How can an antibody grip a surface where greasy side chains lie among charged ones? Covering nonpolar groups releases water, but a polar group buried without a partner carries a cost. The site on this target, an EthD domain-containing protein, poses that problem across helices, strands and a loop.

Target sequence: MVKFTILLRKRADLSHDEFVTYHKTKHAPLFISLPEVQQHVRRYVQCHSLPIALPGMPPQAYDGITELWFDNEAAMGQVFMSERYLALVRPDEAKFLDMGGCGFLVCSENPVL

Starting antibody Fv: VH: QVQLQESGPGLVKPSETLSLTCTVSGFSSSWYLYHWVRQAPGKGLEWLGVIGFGMLAKYNTPFTSRLTISVDTSKNQFSLKLSSVTAADTAVYYCARSFTVPIDHWGQGTLVTVSS VL: EIVLTQSPDFQSVTPKEKVTITCRASQSVDNVLHWYQQKPDQSPKLLIKHASTLDSGIPSRFSGSGSGTDFTLTINSLEAEDAATYYCQQSKSYPYTFGQGTKLEIK

The predicted pose of the binder on its target:
Amino acid sequence: MVKFTILLRKRADLSHDEFVTYHKTKHAPLFISLPEVQQHVRRYVQCHSLPIALPGMPPQAYDGITELWFDNEAAMGQVFMSERYLALVRPDEAKFLDMGGCGFLVCSENPVL
Amino acid sequence: QVQLQESGPGLVKPSETLSLTCTVSGFSSSWYLYHWVRQAPGKGLEWLGVIGFGMLAKYNTPFTSRLTISVDTSKNQFSLKLSSVTAADTAVYYCARSFTVPIDHWGQGTLVTVSS
Amino acid sequence: EIVLTQSPDFQSVTPKEKVTITCRASQSVDNVLHWYQQKPDQSPKLLIKHASTLDSGIPSRFSGSGSGTDFTLTINSLEAEDAATYYCQQSKSYPYTFGQGTKLEIK
């Protein structure tokens, strides 16, 4: 099991609400409509930042997180290198994300609780 | 501001392995896909393959047995190895980049001649 | 594999004229077809993406149209620097393929 985590930074010209609405109502349905996604993605969770300032902490650096679970790296490649993903999903990401400001991790999980 | 630069030997003997490296300035992102494309003298462009997420590569059908594309993230480089070369593999080799499906950045190209 | 056939292979053209280059795909590529310009001794350069969208910095005299199997690159009011070889390329399906090229020369 591998987890792909994307640290999301919205386009500067979108409000937070516009970003969240697009991510939830346009991007997510598009992504899950792909046969490759249905076959290989085991879990998909979107996180969106809350308007919370934590005393003594810097401002939140990202607007959200995307979390995707795959059986292995090969399954991840079957989605992200697929013809449908590259032609349909990748261009849609540019409509609401500052792609240069996004980060990612490919990781394993260690449940502690 | 992205730049791609091919490097490697310009002359390779028949039956040996052609090995090229592409150095990418700003190779800090894995969002991009990296391609090799070649052009035989006086001929058109031929797509060889691409490498992307999960180090997964896709190859053009004639090359599936001879071609390997790999990535060295510590050096901001990706590489091409083409085994069992013949004179038909003489070409200018381009490394290139795409964010989505159009190839938006190209290296300057390097001529590789296959000759004894 | 999707074969792209361009027409013409070669054309000698006069400045200020309108030039039309066609690309025909052996099966539908939807709009996932791109056009590249290659000047002599230079790397290819992306002109048009997704059949009709000009890439950033490309002069407006270039335009693209079509979908499915039939595509057209148009150069309105040709300029001397447009002398080059033009390629269509599909990325709808692996393997990606290029047309054979159309060479434009200035009279």
């Amino acid at each position: 099991m591998v987890k792909f985590t994307i640290l999301l930074r919205k386009r500067a010209d979108l409000s937070h609400d516009e970003f969240v609405t697009y991510h939830k109502t346009k991007h997510a349905p598009l992504f899950i409509s792909l046969p490759e996604v249905q076959q290989h993605v085991r879990r998909y969770v979107q996180c969106h930042s809350l308007p919370i300032a934590l005393p003594g902490m810097p401002p939140q650096a990202y607007d959200g997180i995307t979390e995707l679970w795959f059986d292995n790296e090969a399954a991840m490649g079957q989605v992200f290198m697929s013809e449908r993903y590259l032609a349909l999903v990748r261009p849609d990401e540019a409509k609401f994300l500052d792609m240069g400001g996004c980060g990612f991790l490919v990781c394993s999980e260690n449940p502690v609780l | 501001q992205v730049q791609l630069q091919e490097s490697g030997p310009g002359l390779v003997k028949p039956s040996e392995t052609l090995s090229l490296t592409c150095t990418v300035s700003g190779f800090s992102s894995s969002w991009y896909l990296y391609h090799w494309v070649r052009q035989a003298p006086g001929k058109g462009l031929e797509w060889l393959g691409v490498i992307g997420f999960g180090m997964l590569a896709k190859y053009n059908t004639p090359f599936t047995s001879r071609l390997t594309i790999s990535v060295d993230t510590s050096k901001n480089q990706f590489s091409l190895k083409l085994s069992s070369v013949t004179a038909a593999d003489t070409a200018v080799y381009y490394c290139a980049r795409s964010f989505t499906v159009p190839i938006d950045h190209w290296g300057q190209g390097t001529l590789v001649t296959v000759s004894s | 594999e999707i074969v792209l056939t361009q027409s013409p292979d070669f054309q000698s053209v006069t400045p200020k004229e309108k030039v039309t280059i066609t690309c025909r795909a052996s099966q539908s590529v939807d709009n996932v077809l791109h056009w590249y310009q290659q000047k002599p001794d230079q790397s290819p350069k992306l002109l048009i993406k997704h059949a009709s969208t000009l890439d950033s910095g490309i002069p407006s005299r270039f335009s693209g149209s079509g979908s499915g199997t039939d595509f057209t690159l148009t150069i309105n009011s040709l300029e001397a620097e447009d002398a080059a070889t033009y390629y269509c390329q599909q990325s709808k399906s692996y393997p990606y393929t290029f047309g054979q090229g159309t060479k434009l020369e200035i009279k």

All structures and binding outcomes here are computed, and none is measured. HC and LC mark the antibody's heavy and light chains, and numbering runs sequentially along each chain. Each mutant is built on and compared with the baseline, the best design so far.

## Mutant 1: HC Val101Met

HC Val101, in CDR-H3, rests against target Leu86 and Ala87. What does a longer, flexible methionine do here?

Result: Predicted binding is about the same, and the baseline stays. Methionine meets the same helical residues, so its extra length apparently adds little.

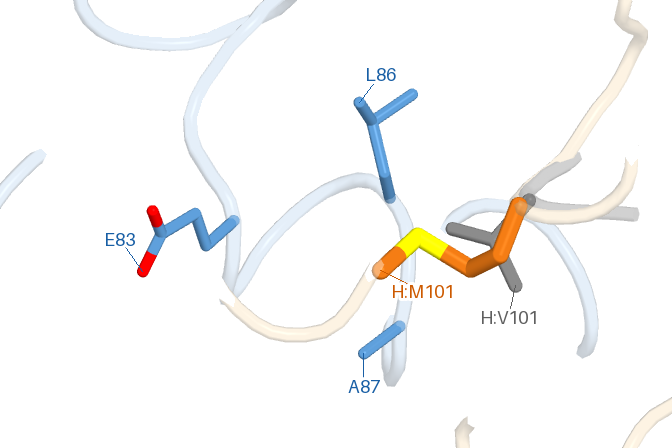
HC Val101Met, with the old side chain gray, the new one orange, and target Glu83, Leu86 and Ala87 blue. Each close-up shows one of several predicted models, with close polar atoms joined by dashes; a bond that most other predictions lack is treated as absent in the text.

## Mutant 2: HC Trp31Met and Val101Leu

HC Trp31, in CDR-H1, touches target Ile6, Met99 and Cys102, and its backbone hydrogen-bonds to Arg90. What if it becomes methionine while HC Val101, on target Leu86 and Ala87, becomes leucine?

Result: The mutant is predicted to bind far more tightly and becomes the baseline. HC Met31 keeps the backbone bond and the contact with target Met99, while HC Leu101 extends its reach to target Glu83. Nearby, LC Lys92 takes over from LC Tyr94 against that glutamate. Shedding a bulky ring may let the loops settle differently, but neither swap can be credited alone.

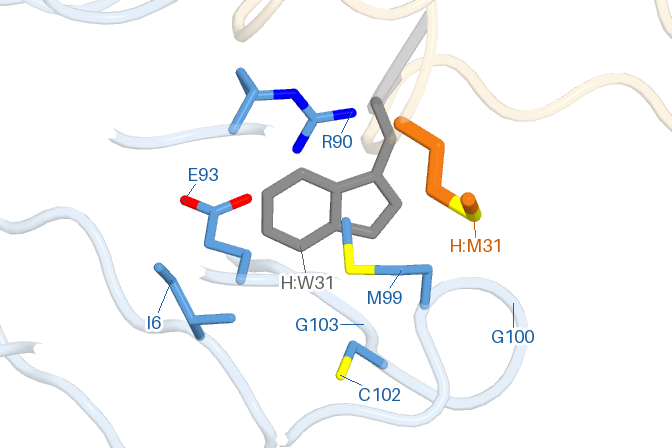
HC Trp31Met among target residues including Ile6, Arg90, Met99 and Cys102.

## Mutant 3: HC Gly54Arg

HC Gly54, in CDR-H2, only grazes target Met76 and Phe104. How does a long, charged arginine fare?

Result: The modelled interface is essentially no better or worse, and the swap is dropped. Arginine lies against target Phe104 but forms no salt bridge, which may explain why the added contact brings little.

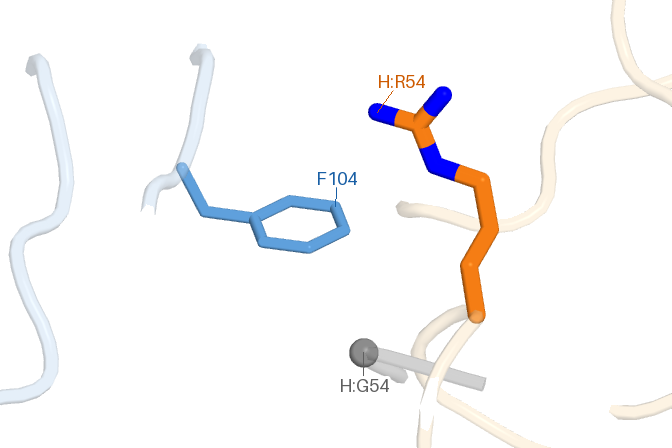
HC Gly54Arg beside target Phe104, with the old binder laid onto the new pose.

## Mutant 4: HC Gly52His

HC Gly52, also in CDR-H2, makes only faint contact with target Met81. What follows from placing a polar ring here?

Result: Predicted binding is much stronger, and histidine joins the baseline. It sits against target Phe80 and Met81, hydrogen-bonding to the Phe80 backbone and to Arg90. CDR-H1 also gains contacts with target Met99 and Gly100. Histidine probably fills empty space while satisfying the polar groups around it.

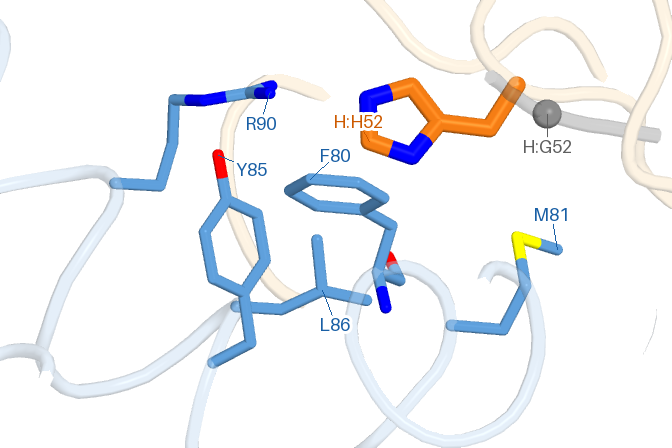
HC Gly52His with target Phe80, Met81, Tyr85, Leu86 and Arg90.

## Mutant 5: LC Asp55Gln

LC Asp55, in CDR-L2, has no lasting contact with the target. Does trading its charge for a neutral amide matter?

Result: Predicted binding hardly changes, so aspartate stays. Glutamine makes no stable contact either, suggesting that the position lies outside the interface.

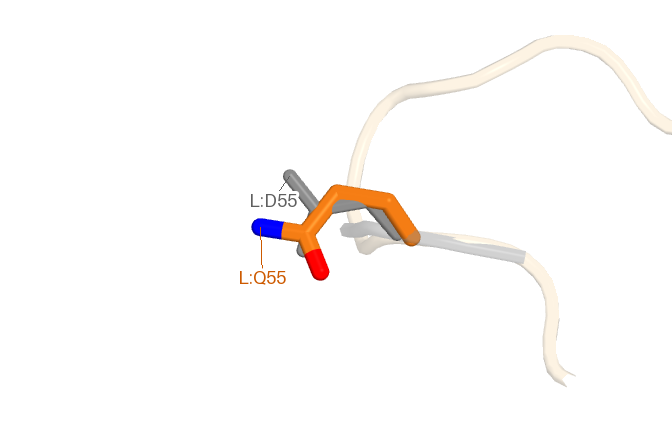
LC Asp55Gln, with no target residue near enough to draw.

## Mutant 6: LC Tyr94Trp

LC Tyr94, in CDR-L3, leans on target Met81 and hydrogen-bonds to its backbone. What does a larger aromatic ring do?

Result: The swap is computed to be roughly neutral and is not kept. Tryptophan preserves both interactions, plausibly because it too combines a ring with a hydrogen-bond donor. Contacts elsewhere with target Gly100 and Glu83 lapse without evident cost.

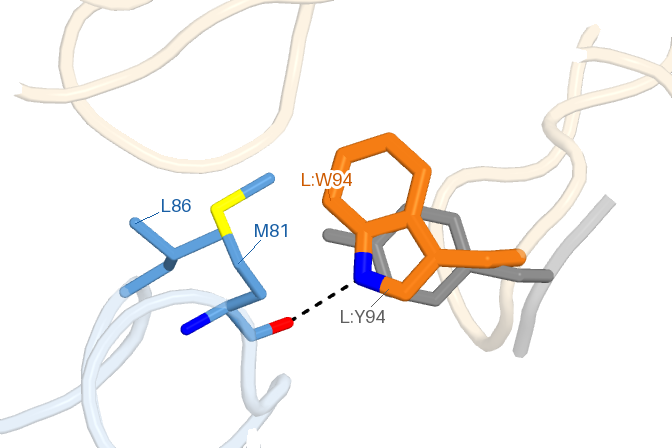
LC Tyr94Trp beside target Met81 and Leu86.

## Mutant 7: HC His52Leu and Thr100Ile

HC His52 hydrogen-bonds to target Phe80 and Arg90, while HC Thr100, in CDR-H3, touches target Arg90 and Pro91. What happens when both turn nonpolar?

Result: The modelled interface deteriorates sharply, and the baseline stands. Leucine still meets target Phe80 and Met81 but cannot make histidine's hydrogen bonds, and isoleucine retains only Pro91. Lost interactions around target Arg90 are a likely cause, though this pair does not separate the swaps.

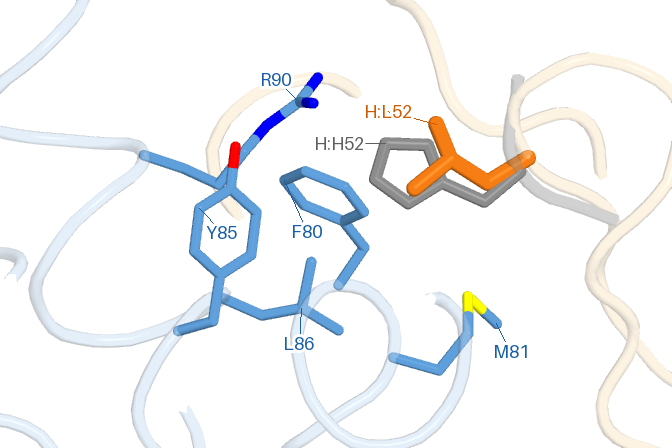
HC His52Leu with target Phe80, Met81, Tyr85, Leu86 and Arg90.

## Mutant 8: HC Leu33Asn

HC Leu33, in CDR-H1, lies against target Leu86. How does a polar side chain of similar size compare?

Result: The swap is predicted to weaken binding and is set aside. Asparagine only brushes target Leu86 and Arg90, and HC His52 loses its hold on target Phe80. Leucine may both supply a nonpolar contact and help position the histidine.

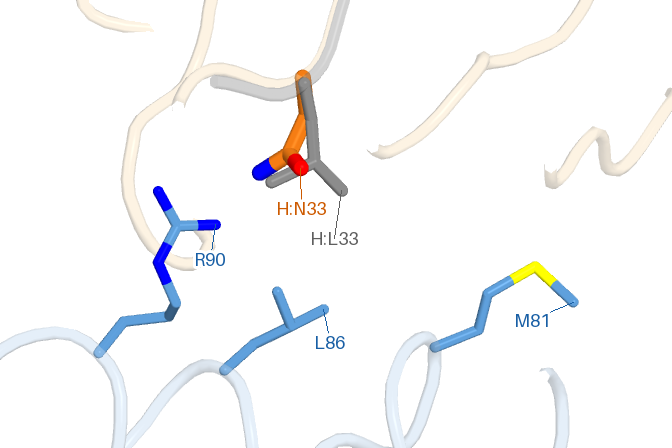
HC Leu33Asn near target Met81, Leu86 and Arg90.

## Mutant 9: HC Val50Ile and Leu101Arg

HC Val50, in CDR-H2, skims target Met81, and HC Leu101 covers target Glu83, Leu86 and Ala87. What comes of enlarging the first and giving the second a positive charge?

Result: Predicted binding is weaker, so neither swap is kept. Isoleucine remains at the fringe, while arginine keeps target Leu86 and Ala87 but loses Glu83 instead of pairing with it. An unpartnered charge on a nonpolar patch may be responsible, although isoleucine could contribute.

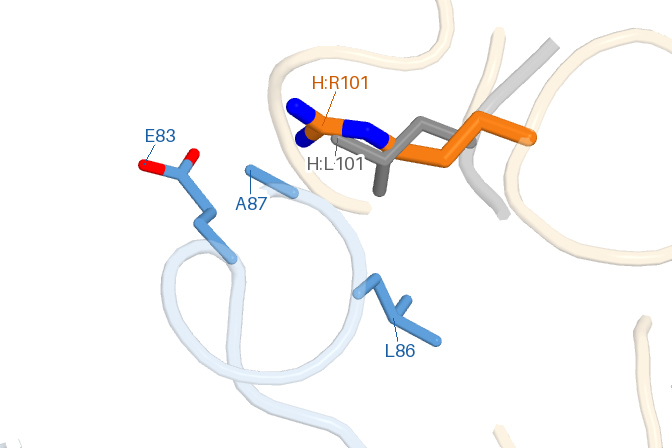
HC Leu101Arg beside target Glu83, Leu86 and Ala87.

## Mutant 10: HC Ser30Leu, HC Met55Ile and LC Tyr94Trp

HC Ser30, in CDR-H1, touches target Phe104; HC Met55, in CDR-H2, touches target Glu73 and Val106; and LC Tyr94 holds target Met81. How do these three swaps act together?

Result: The combination is computed to be favorable, and all three enter the baseline. Leucine meets target Phe104, isoleucine makes only glancing contacts, and tryptophan keeps tyrosine's interactions. HC Met31 gains target Glu93 and Phe104. Since the LC swap alone is neutral, the HC swaps probably matter, perhaps because leucine suits an aromatic neighbor better than serine does, but neither is tested singly.

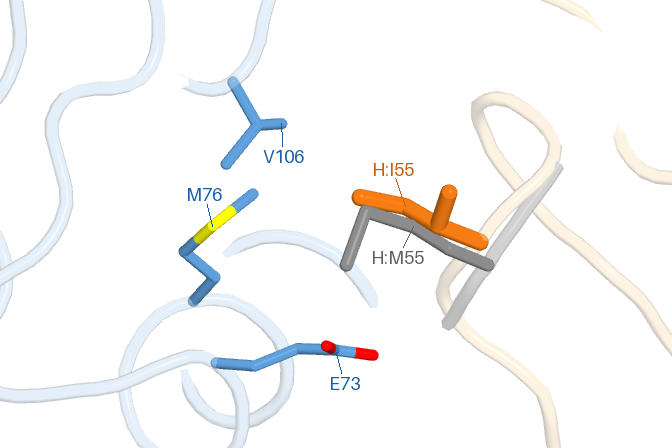
HC Met55Ile near target Glu73, Met76 and Val106.

## Mutant 11: HC Phe53Pro

HC Phe53, in CDR-H2, sits among target Phe4, Phe80 and Phe104. What does a compact, rigid proline do in its place?

Result: This mutant is predicted to bind far more weakly and is discarded. Proline finds no consistent contact, and HC Phe27 and Ser29 lose their grip on the target loop around Met99. Removing the ring probably breaks up an aromatic cluster, and proline may also distort the backbone.

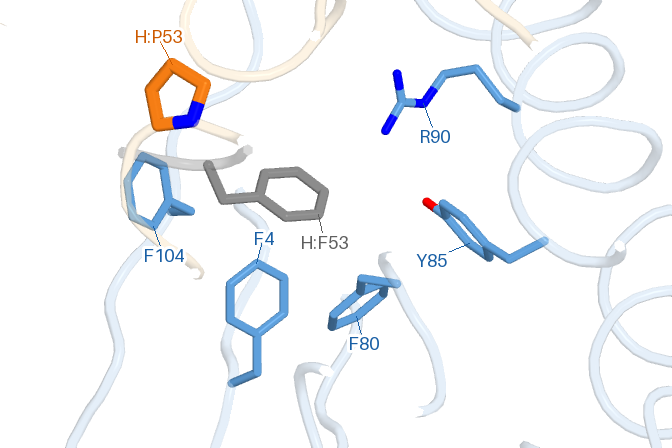
HC Phe53Pro with target Phe4, Phe80, Tyr85, Arg90 and Phe104.

## Mutant 12: HC His52Leu

HC His52 touches target Phe80 and Met81 and hydrogen-bonds to the Phe80 backbone and Arg90. What does leucine do when HC Thr100 is left alone?

Result: The swap is computed to be unfavorable, and histidine stays. The nonpolar contacts survive while the hydrogen bonds vanish, suggesting that histidine offers more than bulk. The larger drop in mutant 7 hints at an added cost from HC Thr100Ile, though the baselines differ.

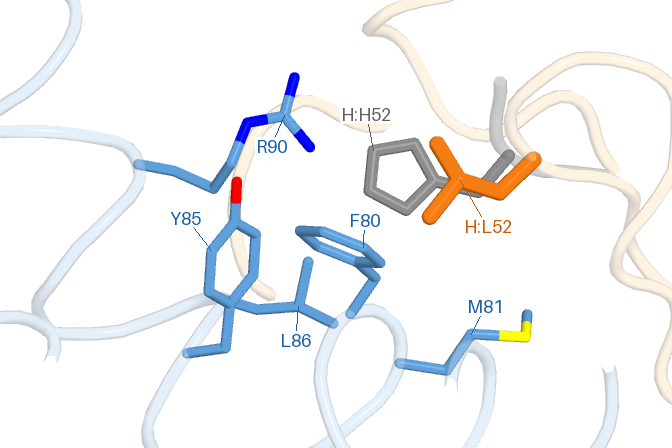
HC His52Leu beside target Phe80, Met81, Tyr85, Leu86 and Arg90.

## Mutant 13: HC Met31His and Leu33Val

HC Met31 spans target Glu93, Met99, Cys102 and Phe104, and HC Leu33 meets target Leu86. How does a polar ring at the first combine with a shorter branch at the second?

Result: The modelled interface deteriorates, leaving the baseline in place. Histidine gains a hydrogen bond to target Glu93 but loses Cys102, and valine scarcely reaches Leu86. The new bond seemingly fails to repay the lost nonpolar contact, though either swap could dominate.

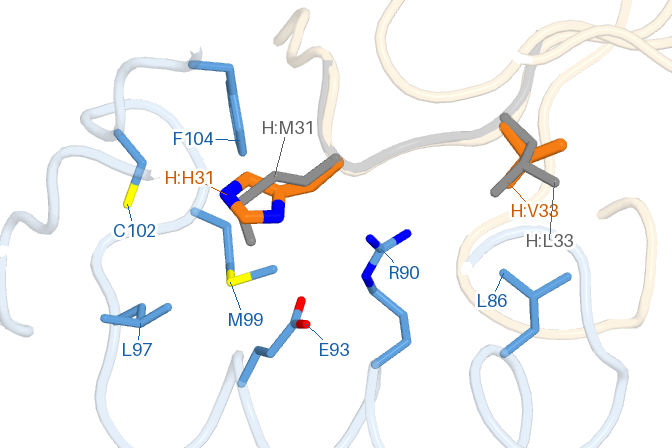
HC Met31His and Leu33Val among target residues including Leu86, Glu93, Met99 and Cys102.

## Mutant 14: HC Phe53Asn, HC Leu56Met and LC Val32Tyr

HC Phe53 contacts target Phe4, Phe80 and Phe104, and nearby HC Leu56 covers target Met76, Gly77, Phe80 and Met81. LC Val32, in CDR-L1, just grazes target Glu83. What happens when all three change?

Result: Predicted binding is much weaker, and no swap is kept. Methionine preserves leucine's contacts and tyrosine reaches target Glu83 and Ala87, but asparagine loses Phe80. HC Phe27 and Ser29 lose the same contacts as in mutant 11, making the missing phenyl ring the likeliest, though unproven, cause.

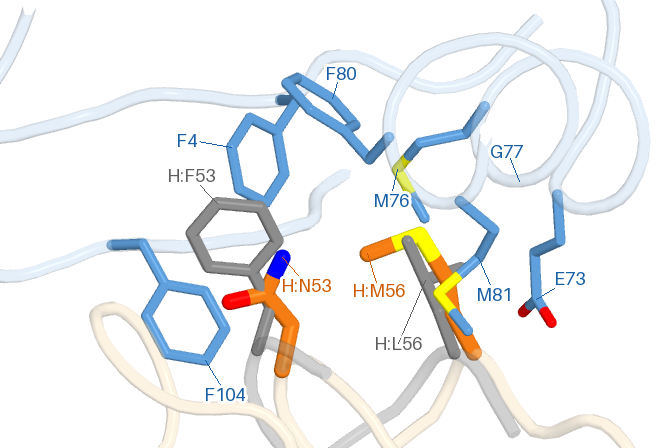
HC Leu56Met and Phe53Asn among target residues including Phe4, Met76, Phe80, Met81 and Phe104.

## Mutant 15: HC Leu30Lys and Leu33Arg

HC Leu30 and Leu33 rest on target Phe104 and Leu86, respectively. How do long, positively charged side chains fare there?

Result: The pair is predicted to weaken binding greatly, and both leucines stay. The new residues reach the same partners, but HC Met31 loses target Glu93 and Cys102. Placing charges against nonpolar groups, close to the positive target Arg90, is probably costly, though each swap's share is unknown.

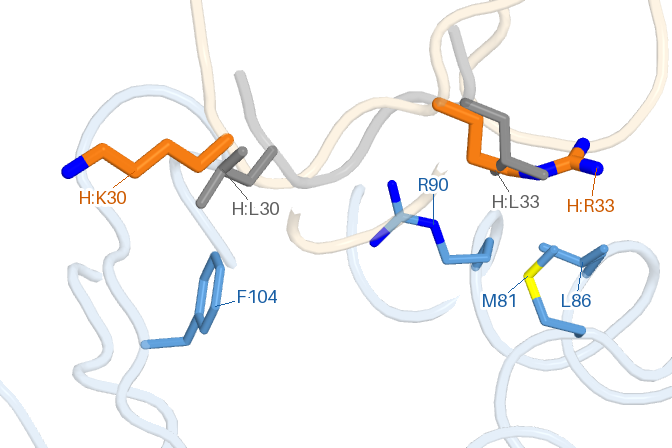
HC Leu33Arg and Leu30Lys with target Met81, Leu86, Arg90 and Phe104.

## The resulting design

The best design is mutant 10, predicted to bind far more tightly than the start, with a confidently modelled interface. It carries HC Ser30Leu, Trp31Met, Gly52His, Met55Ile and Val101Leu, plus LC Tyr94Trp.

Final sequence: VH: QVQLQESGPGLVKPSETLSLTCTVSGFSSLMYLYHWVRQAPGKGLEWLGVIHFGILAKYNTPFTSRLTISVDTSKNQFSLKLSSVTAADTAVYYCARSFTLPIDHWGQGTLVTVSS VL: EIVLTQSPDFQSVTPKEKVTITCRASQSVDNVLHWYQQKPDQSPKLLIKHASTLDSGIPSRFSGSGSGTDFTLTINSLEAEDAATYYCQQSKSWPYTFGQGTKLEIK

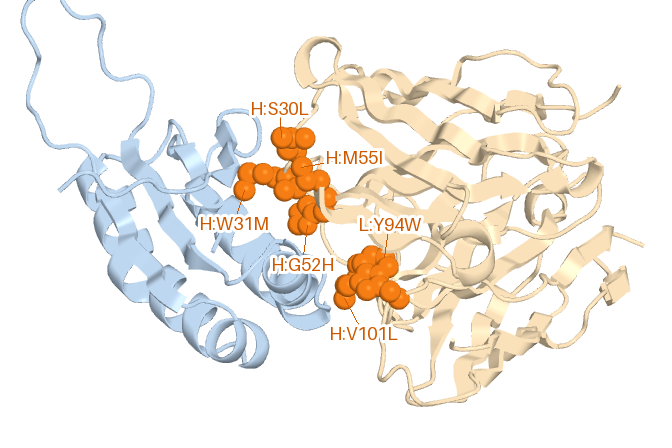
The final complex, with the target pale blue, the binder pale orange, and side chains that differ from the start as orange spheres.

## What this target wants

The predictions favor a largely nonpolar heavy-chain surface with well-placed hydrogen bonds. Single swaps give the clearest support to an aromatic ring at HC 53 among the target's phenylalanines, a histidine at HC 52 linking the target's Phe80 backbone and Arg90, and a leucine at HC 33 against target Leu86.

Combined swaps suggest, less certainly, a flexible methionine at HC 31 and leucines at HC 30 and 101. HC Phe27, Leu56, Phe99 and Thr100 extend the modelled interface, and LC Lys92 forms a salt bridge with target Glu83. At LC 94, either tyrosine or tryptophan can bond to the backbone of target Met81.

The predictions argue against removing the ring at HC 53, giving up the hydrogen bonds at HC 52, or making HC 33 polar. Combinations that shorten HC 33 or put positive charge at HC 30, 33 or 101 are also computed to be unfavorable, whereas the charge changes tried at HC 54 and LC 55 make little difference.